# Substitutions in a minibinder against an actinomycete solute-binding protein

The target was the solute-binding protein family 3/N-terminal domain-containing protein from Actinomycetes.

Target sequence: MSGVPRRWVAGLLGAMSLVLGGCGTFPADPDGTLDRVQGGVLRVGVSPSPPWTVVGAGDPAGIEPDLVRRFADGLQAQVTWQVGGEEMLIGELEHHRLDLVVGGLTEDSPWTDKAAITKPYTEGPDPAGKPVGRVMAAPMGENAFLLRLEKFLLEEASR

Starting minibinder sequence: GLEEFLKKLKEKLKKILSEEDVEEIVEVVRKAIEKGVDAEELAYAAYVAAMDARQEAGKQLGWKERDKIGEEVKELYEEYKRER

Here is the predicted structure of the unmutated complex.
């Protein structure tokens, strides 16, 4: 996968504060998602997709719930989880009842008319063993929230 | 010069974005160049500025298109630097 140049990732971390601090073109959230989540609650939908998301009797586990917890920690937010099927969760996101949906979603997800899909943050094999880019879904048009999420995911990928 | 570079960039972006969105991206690029960022940093600045761009029905510009915008800005800027 060559959709995320490694040189871009390294430059992104260094360049972001230099450019964004002086611009005045900061992304906005028409529904105020990032501001509400900071110091508040991040509402996360989870569909089962081991090893990306593992659901059972307790809170969701796996690669993506671990990332979500770290993202929420950086926002000083508590996480609430709603487990369900992918289509239903995207519907909840579209109707502003969730802030984020994870479930091993791929860059080929059919939800781009209902959700903002992140840049792939990693690759992982599909059931046939073919590498595909993994993404998360955020509310459509909440660009400040999406930028904060993409920035976090890129920083985690550079570790 | 710089104005010719920005004019070329503007013409390329108008093919896929509204004039308002193009002006916002071009202004971010201008400010970044004035601050002396390198070509990779400029590409990133353009990518981030493109997050505010909107398509019909308020649909966000996809990450592949935002990456393409950053790459085009970088390539055009490197060409501009070579001519200097």
């Amino acid at each position: 996968m060559s959709g995320v140049p490694r040189r871009w990732v390294a430059g992104l971390l260094g360049a972001m504060s230099l450019v964004l601090g002086g611009c005045g073109t900061f992304p906005a959230d028409p529904d105020g998602t990032l501001d509400r989540v900071q110091g508040g609650v991040l509402r996360v939908g989870v569909s089962p997709s081991p090893p990306w998301t593992v659901v059972g009797a307790g809170d969701p586990a796996g690669i993506e719930p671990d990332l979500v917890r770290r993202f929420a920690d950086g926002l000083q937010a508590q996480v609430t989880w709603q487990v369900g099927g992918e289509e239903m969760l995207i519907g909840e996101l579209e109707h502003h009842r969730l802030d984020l949906v994870v479930g091993g979603l791929t860059e080929d997800s059919p939800w781009t008319d209902k959700a903002a899909i992140t840049k792939p943050y990693t690759e992982g094999p599909d059931p046939a063993g073919k590498p595909v880019g993994r993404v998360m879904a955020a509310p459509m048009g909440e660009n400040a929230f999406l930028l904060r999420l993409e920035k976090f995911l890129l920083e985690e990928a550079s570790r | 010069g710089l104005e010719e570079f920005l004019k070329k960039l503007k013409e390329k972006l108008k093919k896929i974005l509204s004039e308002e969105d193009v002006e916002e991206i071009v202004e971010v690029v201008r400010k970044a160049i004035e601050k002396g960022v390198d070509a990779e940093e400029l590409a990133y600045a353009a990518y981030v500025a493109a997050m505010d761009a909107r398509q019909e029905a308020g649909k966000q510009l996809g990450w592949k298109e935002r990456d393409k915008i950053g790459e085009e800005v970088k390539e055009l800027y490197e060409e501009y630097k070579r001519e200097r």

All structures and effects on binding described here were computed, and none was measured.

1. The mutant p.Asp67Trp ranked lower than the starting design, which was retained. Asp67, in helix 4 of the binder, had formed a salt bridge with target Lys119. Tryptophan removed that charge and added a bulky ring, either of which could have been costly, but the mutant could not be placed reliably enough to read its contacts.

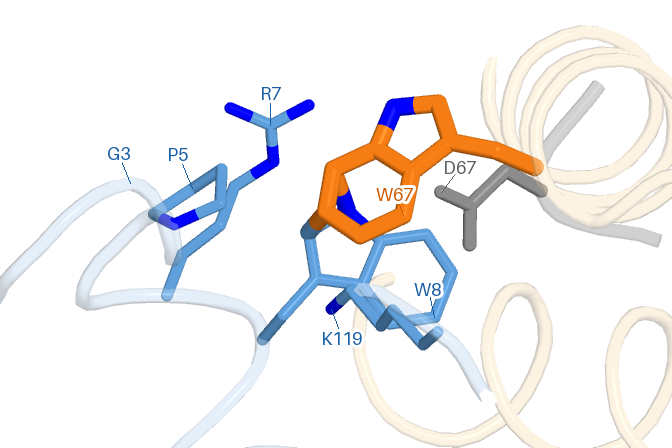
The p.Asp67Trp site, with the old side chain in gray, the new one in orange and target residues, including Arg7, Trp8 and Lys119, in blue. Only one of the repeated predictions is pictured each time, with dashes for its possible hydrogen bonds; the description keeps to bonds found in a majority of the models.

2. With p.Arg54Lys, predicted affinity was higher, and this became the best design so far. Arg54, in binder helix 3, had only grazed target Gly141, and lysine made no lasting contact. Elsewhere, binder Tyr44 gained packing against target Gly11, and binder Gln60 a hydrogen bond to the backbone of target Gly141. The benefit of this charge-preserving change may therefore have been indirect.

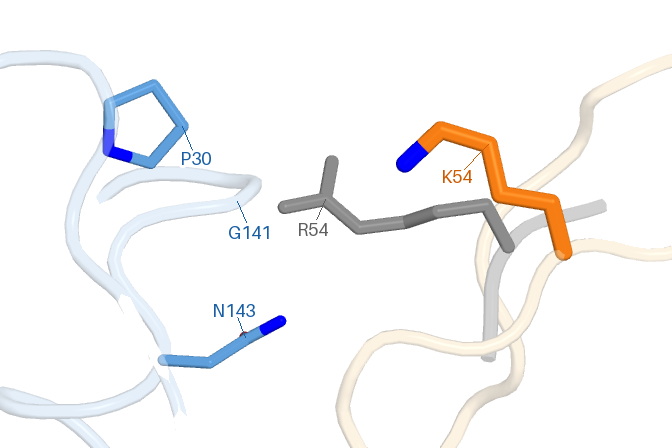
The p.Arg54Lys site with target Pro30, Gly141 and Asn143.

3. The substitution p.Met51Ala was computed to be strongly unfavorable and was dropped. From helix 3, binder Met51 had lain against target Pro27, Asn143, Leu146 and Leu147, with a backbone hydrogen bond to Asn143. Alanine kept only the packing against Asn143, and the binder shifted, exchanging several other contacts. A methyl group was probably too small for this largely hydrophobic patch.

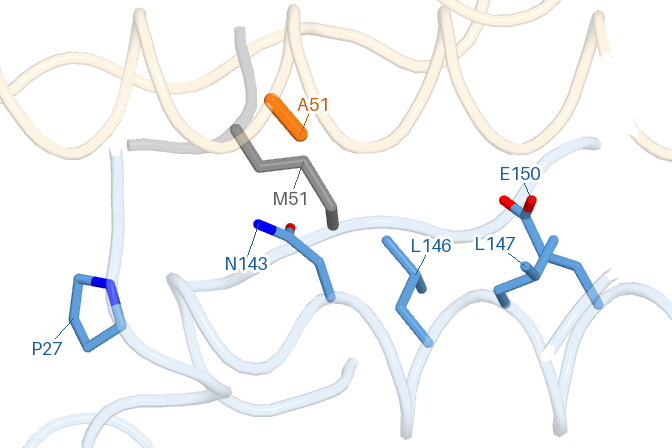
The p.Met51Ala site with target Pro27, Asn143, Leu146, Leu147 and Glu150.

4. The mutant p.Met51His + p.Gln60Ile ranked far lower than the best design so far and was discarded. It put a polar ring at the hydrophobic Met51 site. It also removed the amide of Gln60, a binder loop residue that had packed against target Met140 and hydrogen-bonded to target Asn143 and the Gly141 backbone. The modelled complex was uncertain, and the loss could not be divided between the substitutions.

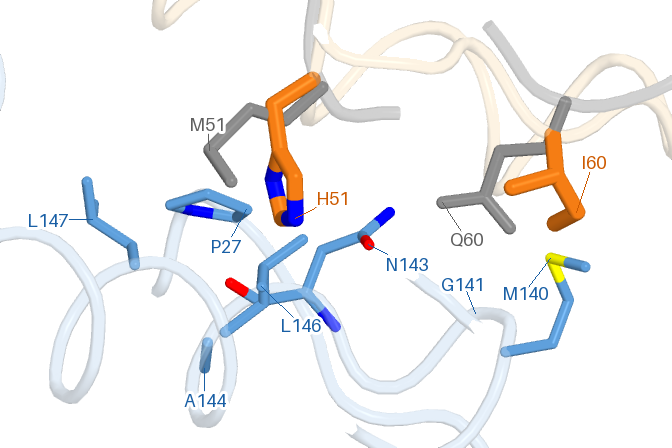
The p.Met51His + p.Gln60Ile mutant laid onto the earlier design's pose, with target residues including Met140, Gly141, Asn143 and Leu147.

5. On its own, p.Gln60Met was inferior by the score and was not kept. Methionine rested against target Ala116, giving up glutamine's contacts with target Met140, Gly141 and Asn143. The binder moved, its Gln55 gaining a hydrogen bond to the Gly141 backbone and its Glu40 losing a salt bridge to target Arg7. Similar length apparently did not make up for the missing amide.

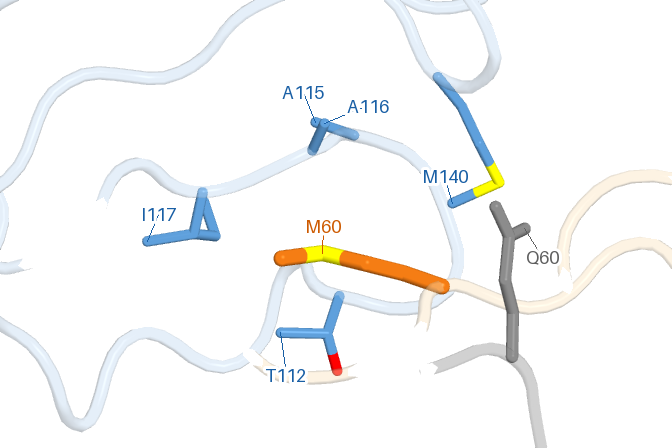
The p.Gln60Met site with target Ala116, Ile117 and Met140, the old binder laid onto the new pose.

6. The pair p.Glu40Lys + p.Tyr44Thr was expected to hurt binding and was set aside. In binder helix 3, Glu40 had paired with target Arg7, while Tyr44 had covered target Trp8, Gly11, Leu12 and Ala15. Neither replacement held a stable contact. The reversed charge, the loss of the broad aromatic ring or both could have been responsible.

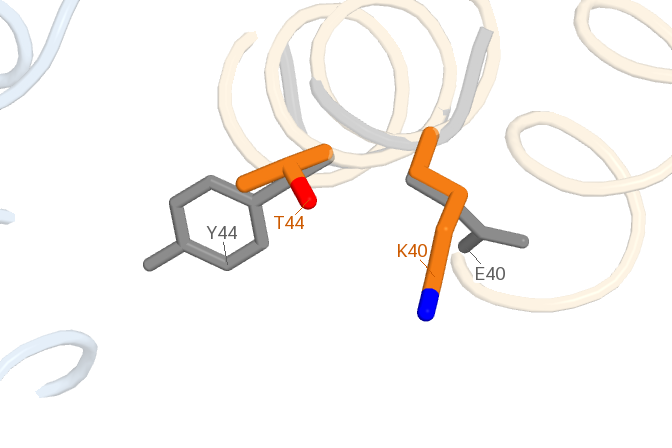
The p.Glu40Lys + p.Tyr44Thr sites, the old binder laid onto the new pose, with no target residue near enough to draw.

7. The mutant p.Ile25Val ranked far higher and became the best design so far. Neither residue at this position in binder helix 2 engaged the target steadily, yet the pose changed. Binder Asp52 gained a hydrogen bond to the backbone of target Ala28, and binder Gln55 settled against target Pro30 and Gly141. Meanwhile, binder Lys35 left target Leu18, and binder Glu40 parted from target Arg7. Trimming one carbon may have altered how the helices packed together, favoring a different seating on the target.

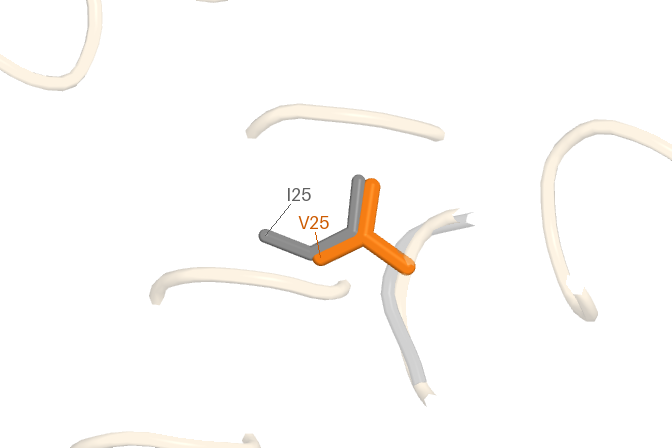
The p.Ile25Val site, the old binder laid onto the new pose, with no target residue within drawing range.

8. Predicted affinity was about the same with p.Asp52Gln, so aspartate stayed. Asp52, in binder helix 3, had packed against target Pro27 and Ala28 and hydrogen-bonded to the Ala28 backbone and target Asn143. The longer, neutral glutamine kept only the Pro27 contact. In the shifted pose, binder Arg66 reached target Leu147, which perhaps offset the lost hydrogen bonds.

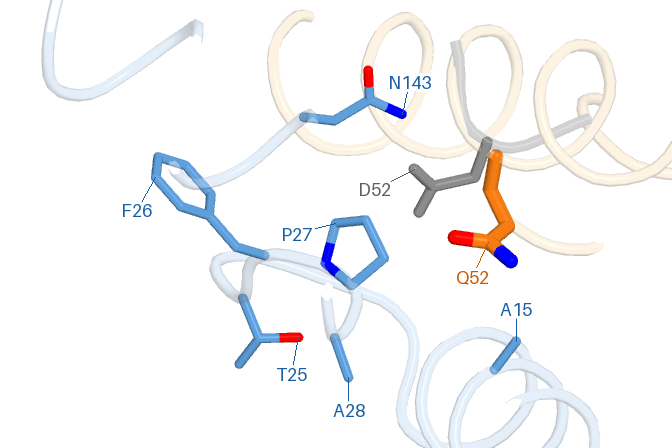
The p.Asp52Gln site with target residues including Phe26, Pro27, Ala28 and Asn143.

9. The combination p.Tyr44Ala + p.Gln60Thr was markedly inferior by the score, and neither change was carried forward. Binder Tyr44 had by now been lying against target Leu12 and Leu13, contacts that alanine lost. Threonine in the binder loop merely brushed target Thr112, Ala115 and Met140, without glutamine's hydrogen bonds. The pose also moved, drawing binder Asp52 off target Pro27. Both shortened side chains plausibly contributed, though their effects were not separated.

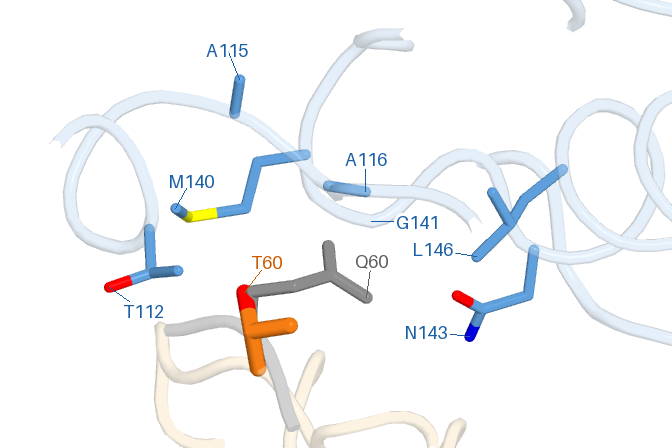
The p.Gln60Thr site with target residues including Thr112, Ala115, Met140 and Asn143.

10. The substitution p.Val28Met was computed to be roughly neutral and was not adopted. Val28, in binder helix 2, had touched target Leu20, and methionine reached both Leu20 and target Phe26. The longer hydrophobic side chain suited these neighbors chemically, but the added contact brought no evident advantage.

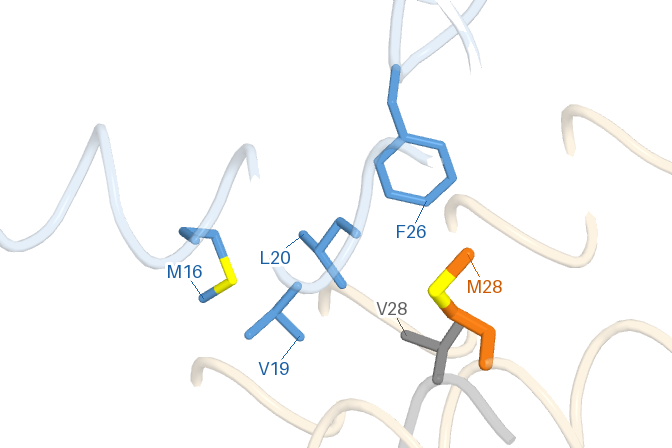
The p.Val28Met site with target Met16, Val19, Leu20 and Phe26.

11. The mutant p.Val28Gln + p.Ala49Glu ranked about level with the best design so far, which stood. Binder Gln28 traded packing against target Leu20 for a hydrogen bond to target Thr25. In helix 3, Ala49 had lightly touched target Phe26, whereas glutamate found no steady partner. The binder shifted, bringing its Ala45 against target Cys23 and its Val48 against target Thr25. This region seemed able to accommodate polar residues by rearranging.

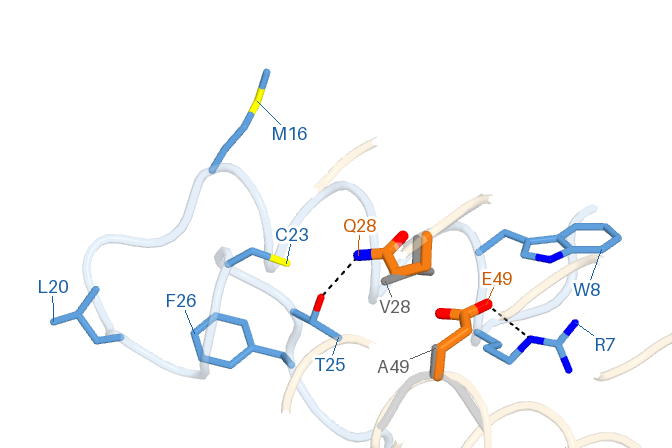
The p.Val28Gln + p.Ala49Glu sites with target residues including Leu20, Cys23, Thr25 and Phe26.

12. For p.Glu41Leu + p.Gln55Leu, predicted affinity was lower, and both helix 3 substitutions were dropped. Binder Glu41 had rested against target Trp8 and Leu12, while leucine met target Met16 instead. At binder position 55, leucine kept glutamine's packing against target Pro30 and Gly141. These contacts did not clearly explain the decline or show which change caused it.

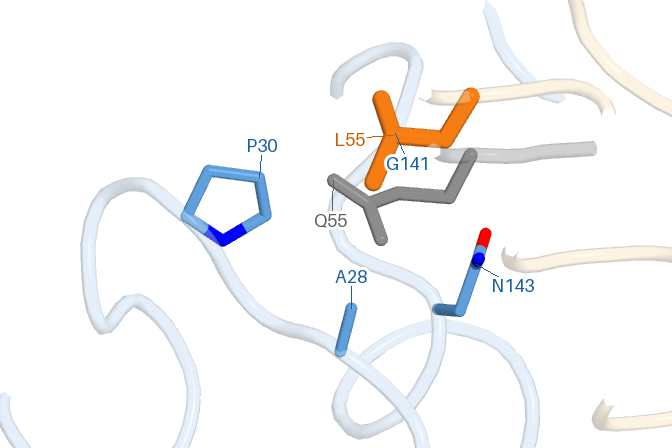
The p.Gln55Leu site with target Ala28, Pro30, Gly141 and Asn143.

13. The substitution p.Val48Trp was expected to hurt binding greatly, so valine remained. Val48, in binder helix 3, had fitted against target Phe26 and Pro27. Tryptophan kept Phe26 and extended to target Asn143, Ala144 and Leu147, but the binder was displaced. Although its Gln55 gained a hydrogen bond to the target Gly141 backbone, its Asp52 and Gln60 lost theirs to target Ala28 and Asn143, respectively. The indole ring was probably too large for the middle of the interface.

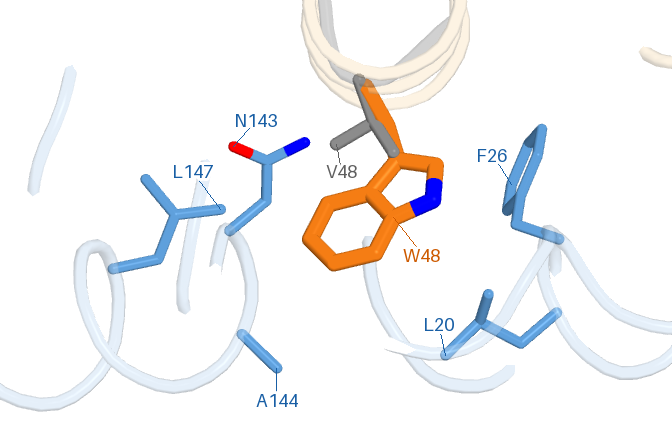
The p.Val48Trp site with target Phe26, Asn143, Ala144 and Leu147, the old binder laid onto the new pose.

14. The mutant p.Gln60Ser ranked lower and was not retained. Serine in the binder loop still touched target Met140, but lost the packing against target Ala116 and the hydrogen bonds to target Gly141 and Asn143. The altered pose also put binder Arg66 near target Lys119, another positive charge. Together with the methionine mutant, this suggested that the position needed both reach and polarity.

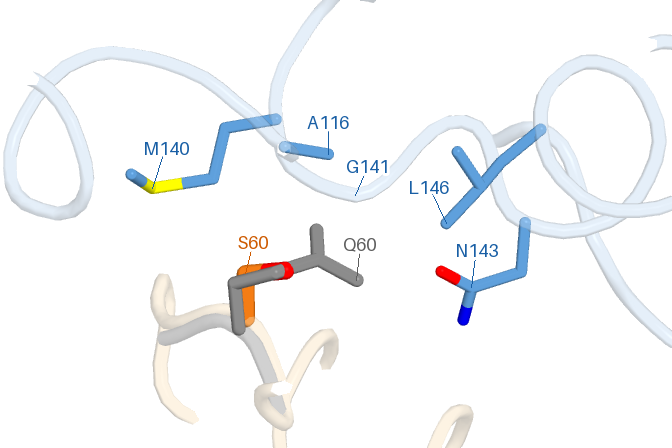
The p.Gln60Ser site with target Ala116, Met140, Gly141, Asn143 and Leu146.

15. The pair p.Gln55Ala + p.Lys81Leu was superior by the score and was kept. Binder Gln55 had packed against target Pro30 and Gly141, whereas alanine only skimmed Gly141 and Asn143. Position 81, in binder helix 4, had no steady target contact before or after. The binder resettled, with its Ala32, Tyr47 and Ala49 meeting target Leu20, Leu147 and Phe26, respectively, while its Gln60 lost the hydrogen bonds to target Gly141 and Asn143. The new hydrophobic packing may have outweighed that loss, but neither substitution could be credited alone.

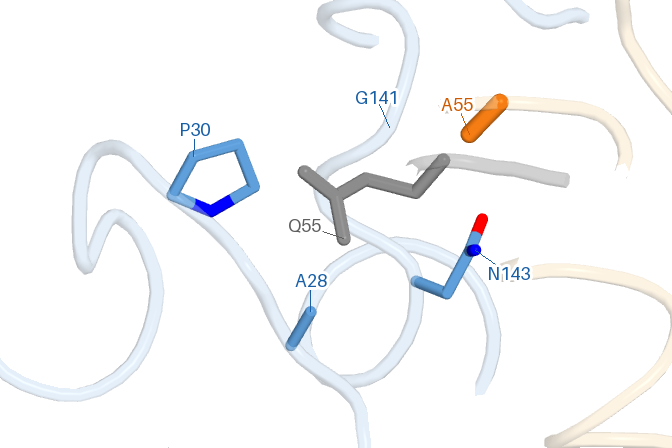
The p.Gln55Ala site with target Ala28, Pro30, Gly141 and Asn143.

The best design overall carried p.Ile25Val + p.Arg54Lys + p.Gln55Ala + p.Lys81Leu. It ranked far higher than the starting design, and its interface was predicted with confidence.

Final sequence: GLEEFLKKLKEKLKKILSEEDVEEVVEVVRKAIEKGVDAEELAYAAYVAAMDAKAEAGKQLGWKERDKIGEEVKELYEEYLRER

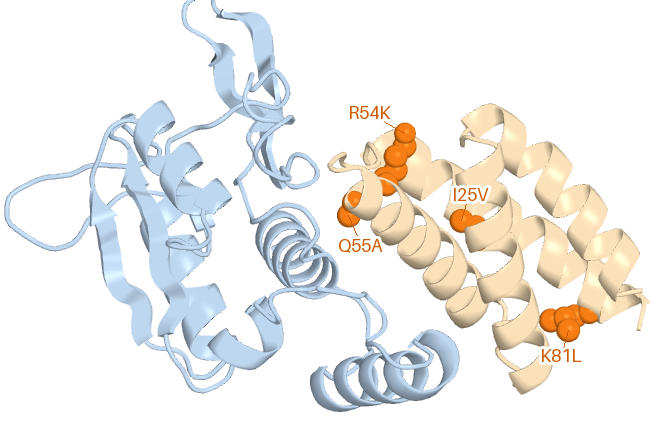
The whole final complex, with the target in pale blue, the binder in pale orange and side chains that differ from the start as orange spheres.

The predictions favored a binder that laid helix 3 across target Phe26, Pro27, Asn143 and Leu147. That surface suited a long, flexible hydrophobic residue at binder position 51 and a compact one at 48, supported by binder Ala45, Tyr47 and Ala49. Binder Asp52 added hydrogen bonds, although glutamine served about as well, and position 28 was also tolerant. In the binder loop, Gln60 was preferred to every alternative tried. It ended against target Ala116 and hydrogen-bonded to the target Ile117 backbone, so its long amide side chain may have mattered more than any fixed partner. From helix 4, binder Trp63 packed against target Lys119 and Pro120, while binder Asp67 and Arg66 formed salt bridges with target Lys119 and Glu150, respectively.

On the binder, the predictions disfavored shrinking Met51, placing tryptophan at 48 or 67, and making position 60 short or nonpolar. Both mutants lacking Tyr44 ranked lower too, though each carried a second change, as did the mutant with leucines at 41 and 55. The favored designs left the central side chains intact and changed residues at or outside the interface's edge: valine at 25, lysine at 54, and alanine at 55 together with leucine at 81.